Side-chain replacements in a minibinder against a Pseudoalteromonas Abi family protein

The site on this Abi family protein from Pseudoalteromonas poses a problem of mixed chemistry. Its largely helical surface sets leucines, isoleucines and aromatic rings among charged and polar groups, so a binder has to cover hydrocarbon without burying unpaired charges. The starting minibinder has 63 residues, forming two helices joined by a loop. All structures and binding outcomes here are computed predictions, not measurements.

Target sequence: MQFPKAPITFAKQVDLLEERGLVINDKEAAAFYLSHINYYRLGTYWWSFFEDHQNHTFKSGTTFEQVLNLYSFDRELRLLLLDAIERIEVSLRTQWAYHLAKKHGSHAHLNPTAFTSKFSHNDFVSNICAEIQRTSDTNIKKQNYKYNEKTPAIWIVAEVMSFGWLSRSYAKPLGSNLDFRL

Starting binder: MEVKELRKELEDTMKKIDKLVKRMKKYGEKYGNPEFVDRISKRADKYKKNIEKYLKLLEKFEE

Here is the predicted structure of the unmutated complex.
């Protein structure tokens, strides 16, 4: 599907969807939802209702409300998952930094003997350095320079490091398929 | 907060996810969109497995 060269009104977006076979019982309400949910975003949910994906025609009897209900379900699911993932991530970063520092000191992440021999420690440290260089927090960079340290202390590193690398440092790779972007 | 309490709270969240997925399956069967619902359900299952994996990892620190 292609947009026209000029912007189209939300009312015209409703007309386009009706031309494709979408049943719209309340066109004013549909235009309202399109004005707040972006046409492309909602399009990811109506795609699965197409009878013809090449010509973008809807299965007979598909309604705008059915599309909205899928959007609403998926949004609610995403919120629940994001809440759970964030709480786990914060807890893992905190416990990782605390226990490593308690056992191996403030720069335990730089000590390869704190990790199993299977862990790619050199790559891990390289990633940490890259993440610190990429950060916009100049206080982290100034602290590192001031004390001539390769990195800040582990409790600072834990906040900026890749979660994928942190999980692998637990001596068991959790894999990059744990994507927190929903 | 203790890991036991975090586990309980996340188990409650996972129950909410299960209820939501069950509603979505019922909806997809009624309105003929089972492929989308199946894809979402599989994604939710994958995330729940990962949550359990991480909870077990956190519990090791309390040992």

Each candidate is made from the parent, meaning the best design so far. Target residues are labelled as such, and all others belong to the binder.

1. The combination of Y27R, N50A, L58W and F61Y appears strongly detrimental to predicted binding. Y27, on helix 1, lies against target Q66, N69, L70 and F73, whereas arginine finds no lasting partner. On helix 2, W58 loses target L92, and Y61 gives up target Q95, H99 and Y170. Losses at both ends of the site probably add up. The starting design remains the parent.

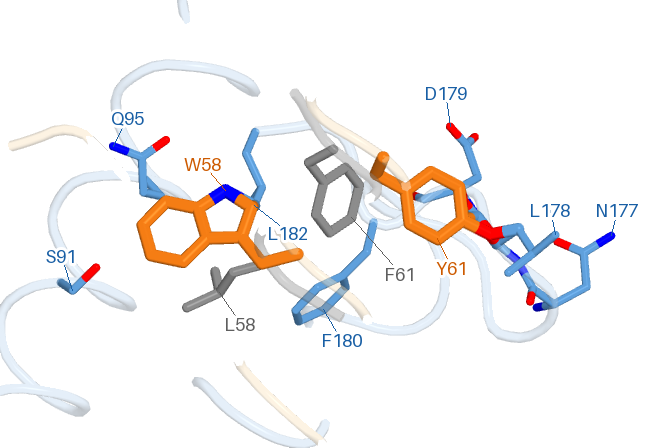
F61Y and L58W near target S91, Q95 and F180, with the old binder laid onto the new pose, old side chains gray, new ones orange and target residues blue. In every panel, a dashed line is a polar contact in that particular model; a bond that most other predictions lack is treated as absent in the text.

2. The model says M1E, I17Y, Y27S and F36L greatly weaken the interface. Serine keeps none of the contacts of Y27, while Y17 loses target L80 and L36 loses target L70. Removing both rings that cover target L70 is a plausible cause.

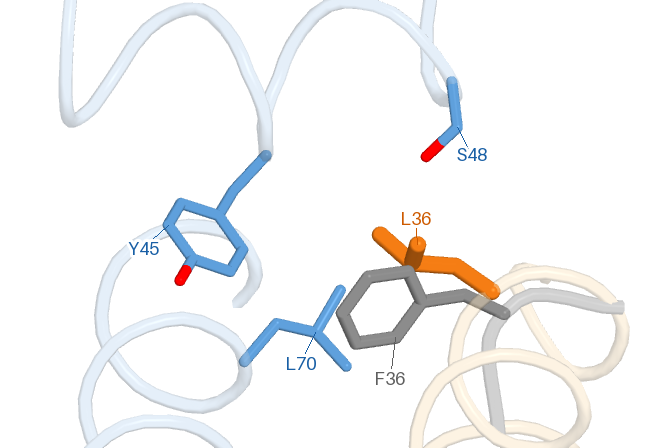
F36L beside target Y45, S48 and L70.

3. Applied to this binder, Y54N and L58I are predicted to be roughly neutral. N54 loses target F163 but still meets target I88 and L92, and I58 trades target Q95 for target I88. The ring at 54 therefore seems dispensable. The parent is unchanged.

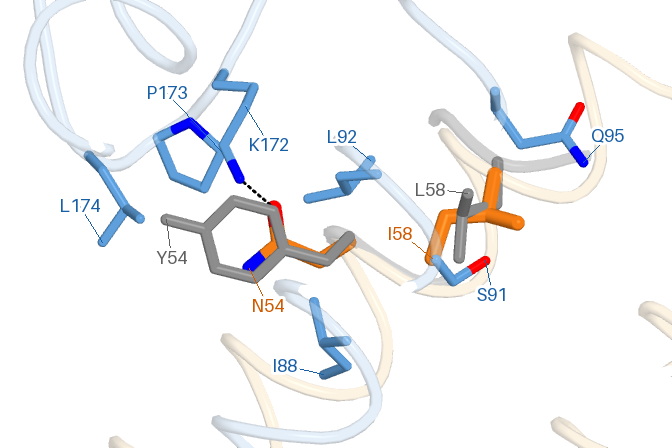
Y54N and L58I with target I88, S91, L92 and Q95.

4. Together, L10M, N33D, F36V and A44E sharply weaken predicted binding. D33 gains a salt bridge to target K59, but V36 no longer reaches target Y45. E44 puts a carboxylate against target L77 and L81 and near target D74, where dehydration and repulsion could outweigh the new bridge.

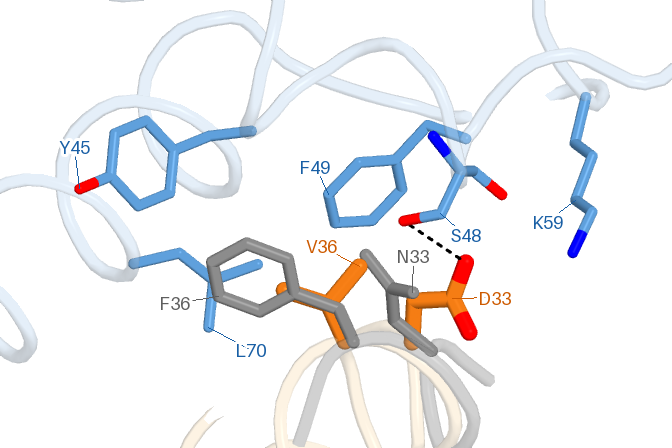
N33D and F36V with target Y45, S48, F49, K59 and L70.

5. Once I17F, R23V, N33V and L58H are introduced, the design is expected to bind much more weakly. F17 touches the same target leucines as I17, but V33 cannot keep the side-chain hydrogen bond to target S48. H58 hydrogen-bonds to target S91 while leaving target L92 and Q95, probably a poor exchange.

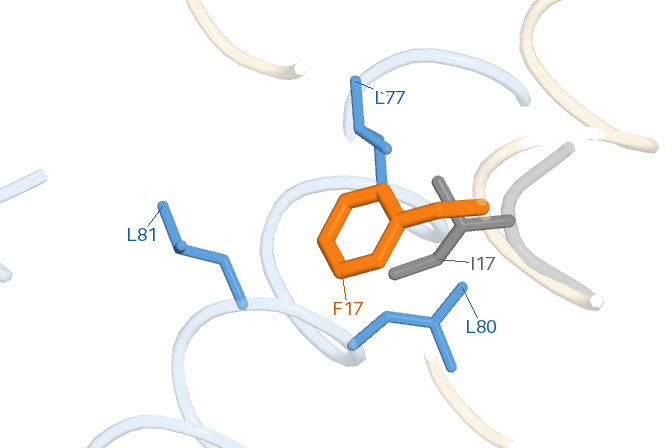
I17F among target L77, L80 and L81.

6. The pair R23Q and N33D appears detrimental to modelled binding. Position 23 only grazes the target in either form. In the loop, D33 stays beside target S48 but loses the hydrogen bond to it and the contact with target F49, suggesting that a neutral amide suits this spot better than a charge.

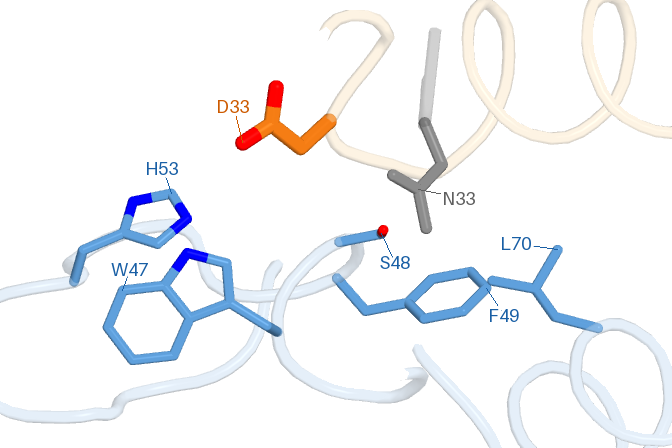
N33D near target W47, S48 and F49.

7. The model says E9D, L20P, R23M and M24Y severely weaken the interface. The candidate cannot be placed reliably, so its contacts are unknown. In the parent, L20 rests on target F73, E76 and L77. Proline lacks a backbone NH and may disrupt helix 1 here, though its effect is not isolated.

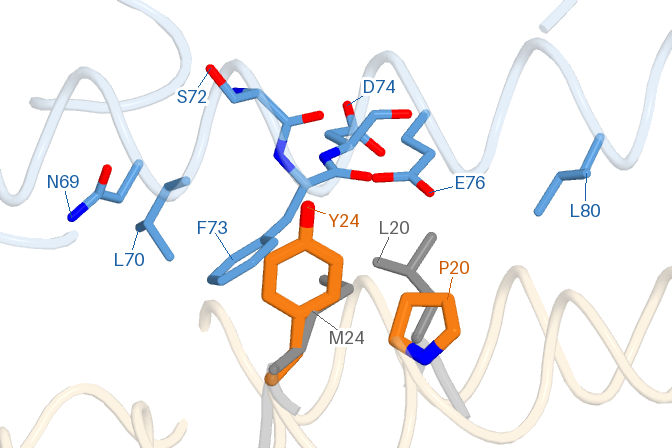
M24Y and L20P, with the candidate laid onto the parent's pose, near target F73, E76 and L80.

8. Applied together, Y27F, N50Y, Y54N and F61M are predicted to benefit binding. F27 gives up the hydrogen bond to target N69 but keeps its packing and adds target F49. Position 50, previously idle, now lays a ring on target I85 and hydrogen-bonds to target E89. N54 retains only target L92. Flexible M61 fits among target L92, Q95, Y170 and L182, with a backbone hydrogen bond to target H99. Broader coverage may explain the gain, and all four replacements pass into the new parent.

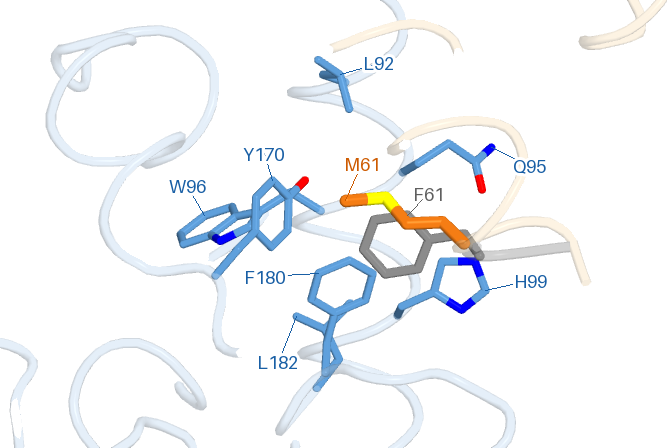
F61M with target L92, Q95, H99, Y170 and L182.

9. I17A with L57I strengthens predicted binding. Both positions actually touch less: A17 keeps only target L81, and I57 only target Y170. Elsewhere, V21, R43 and Y47 gain packing on target L77, R78 and L82, respectively. A smaller residue at 17 may let its neighbours settle closer, but the two replacements are not tested separately. This candidate becomes the parent.

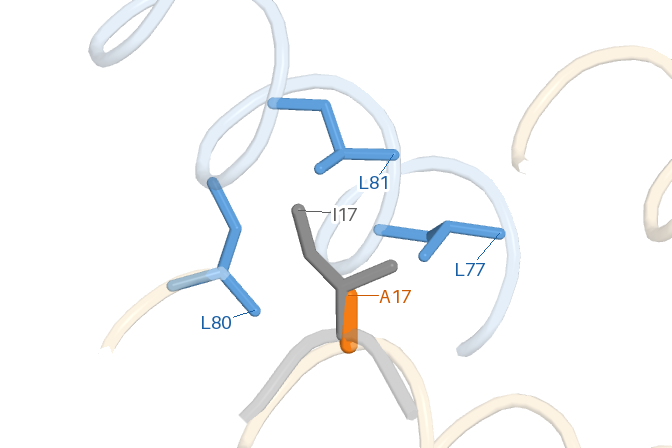
I17A facing target L77, L80 and L81.

10. With M24L and F36M introduced, the design is predicted to bind about as tightly as before. L24 still meets target F73, and M36 preserves the ring's contacts with target Y45, S48 and L70. Nonpolar reach seems to matter more than aromaticity at 36. Neither replacement is carried forward.

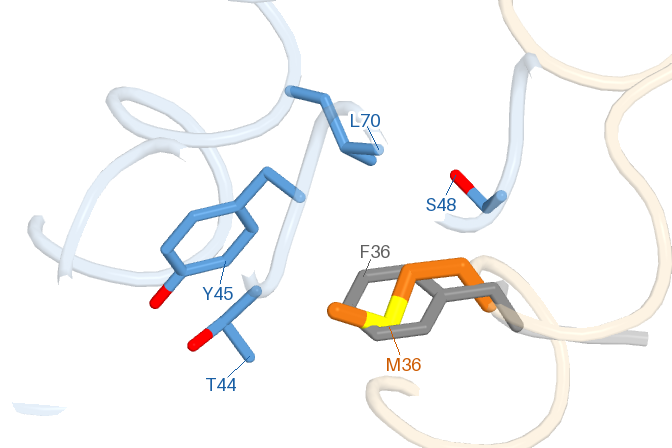
F36M beside target T44, Y45, S48 and L70.

11. K48R with Y50F appears detrimental to computed binding. Position 48 contributes little contact before or after. F50 keeps target I85 and adds target F163, but has no hydroxyl to bond with target E89. That loss is a likely cause, although A17 and Y47 also lose contacts.

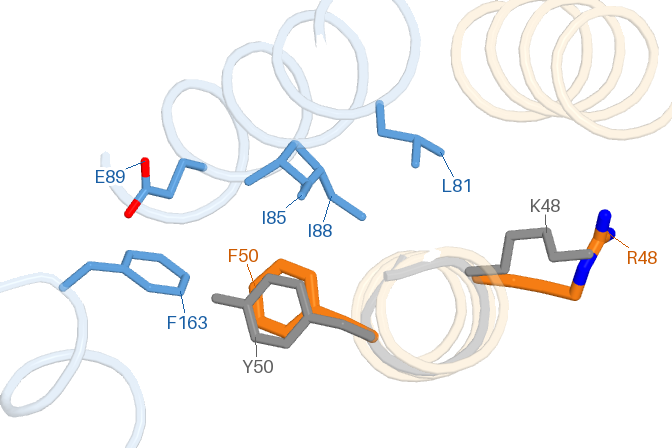
Y50F and K48R with target L81, I85, E89 and F163.

12. The model says L6P and A44I greatly weaken the interface. I44 reaches target L81 as well as target L77, but A17, R43 and Y47 lose packing on target L81, R78 and L82, respectively. Bulk at 44 may prop the surfaces apart, while proline at the marginal position 6 may fray helix 1.

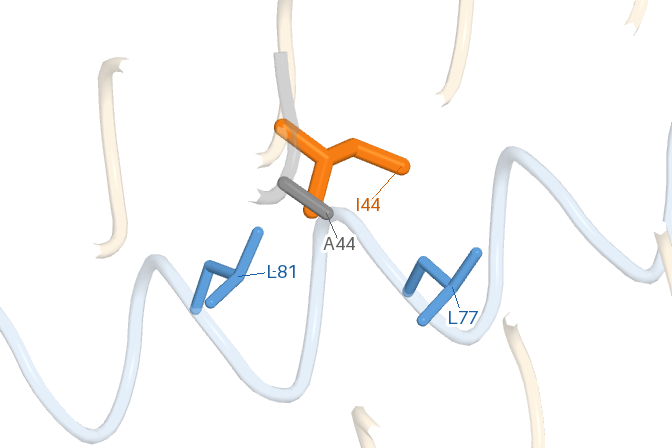
A44I beside target L77 and L81.

13. In this parent, R23I, Y31N, A44I and L58Y are predicted to be highly detrimental to binding. No dependable arrangement of the complex emerges, so contacts cannot explain the result. The parent's A44 faces target L77 and its L58 faces target S91, L92 and Q95, making crowding one possibility.

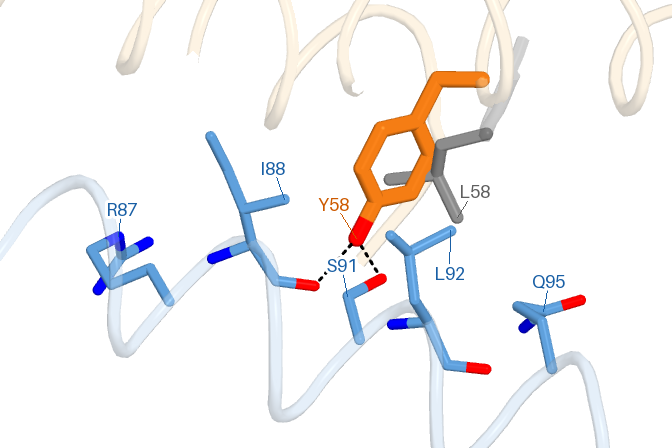
L58Y with target I88, S91, L92 and Q95.

14. E9W, L10I, L20F and L55A together weaken expected binding. W9 swaps a salt bridge to target R87 for packing, and I10 loses target A84 and R87. F20 shifts from target F73 and L77 toward target L80, while A55 scarcely reaches target I88. The added rings apparently fail to repay these scattered losses.

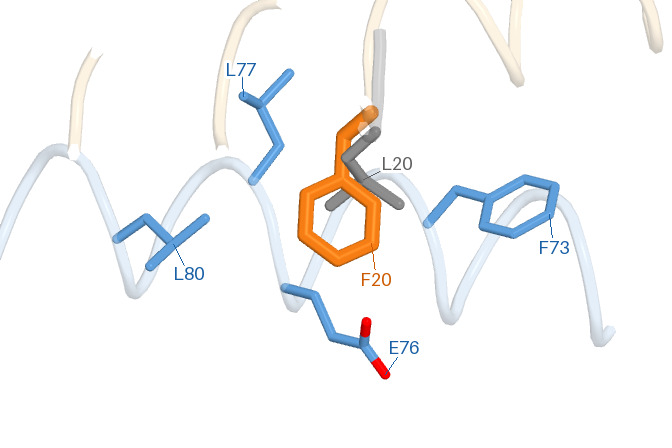
L20F among target F73, E76, L77 and L80.

15. Once F36S, L55F, L58P and M61N are introduced, the design becomes a weaker binder in the prediction. S36 hydrogen-bonds to target S48 but loses target Y45. Although F55 gains target F180, P58 and N61 both disengage, suggesting that the end of helix 2 loses its grip around target L92 and Y170.

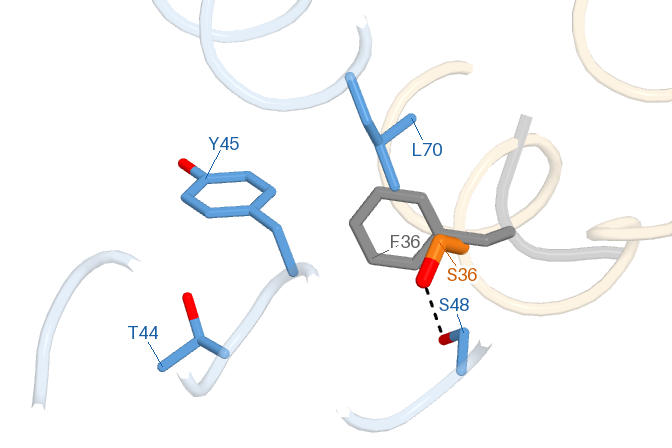
F36S beside target Y45, S48 and L70.

16. The pair M24I and N54W appears detrimental to predicted binding. I24 keeps target F73, and W54 adds target F163 and S167. Meanwhile A44 leaves target L77 and Y50 loses packing on target E89. The large indole may gain surface at other residues' expense, but the contacts do not settle this.

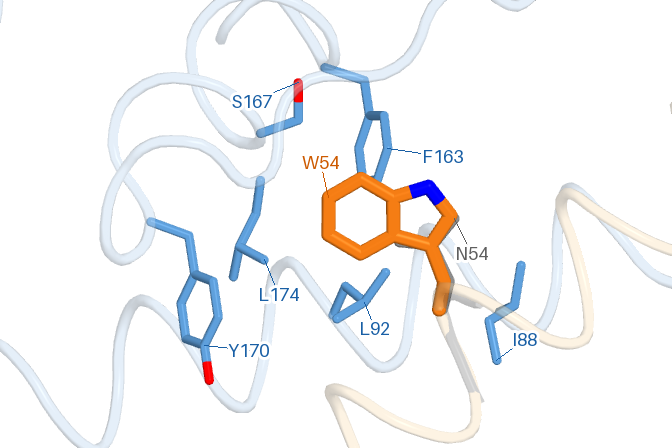
N54W with target I88, L92, F163 and S167.

17. The model says E9Q and K60P leave the interface essentially intact. Q9 replaces the salt bridge to target R87 with a hydrogen bond. Position 60 has no persistent target contact and lies near the chain's end, which may explain why proline is tolerated. The parent is retained.

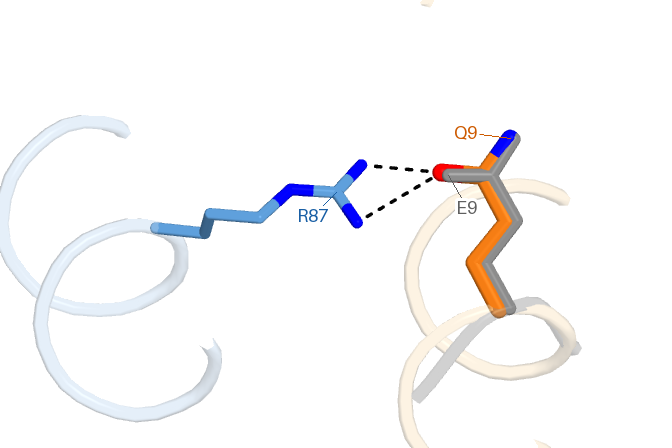
E9Q beside target R87.

The best design overall is candidate 9, carrying I17A, Y27F, N50Y, Y54N, L57I and F61M. It is predicted to bind better than the start, with a confidently modelled interface.

Final binder: MEVKELRKELEDTMKKADKLVKRMKKFGEKYGNPEFVDRISKRADKYKKYIEKNLKILEKMEE

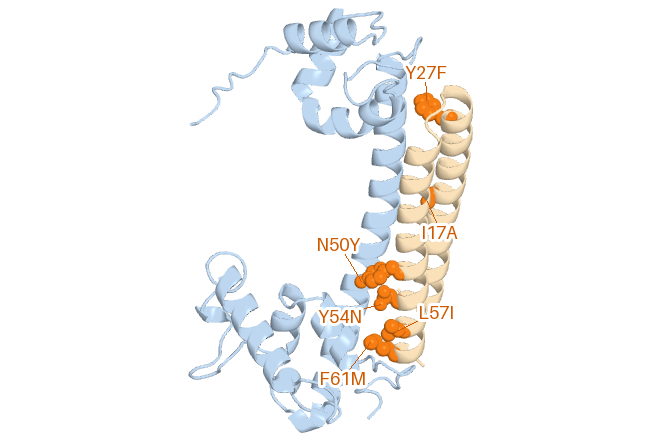
The final complex, with the target pale blue, the binder pale orange and side chains that differ from the start as orange spheres.

For this target, the predictions favor a continuous nonpolar face with carefully sized side chains, though every preference is inferred from grouped replacements. On helix 1, L10 covers target A84 and I88, L20 covers target F73 and L77, and position 27 favors an aromatic ring near target F73. Positions 17 and 44, facing target L81 and L77, do best as alanine. The loop favors N33 bonded to target S48, followed by phenylalanine or methionine at 36 to span target Y45 and L70.

Farther along helix 2, the predictions favor tyrosine at 50 to serve both target I85 and E89, leucine or isoleucine at 58 against target L92, and methionine at 61 near target Y170. Asparagine suffices at 54, and either glutamate or glutamine at 9 can partner target R87. They disfavor rings at 17 and 58, bulk or negative charge at 44, short side chains at 36, and proline at target-facing helical positions.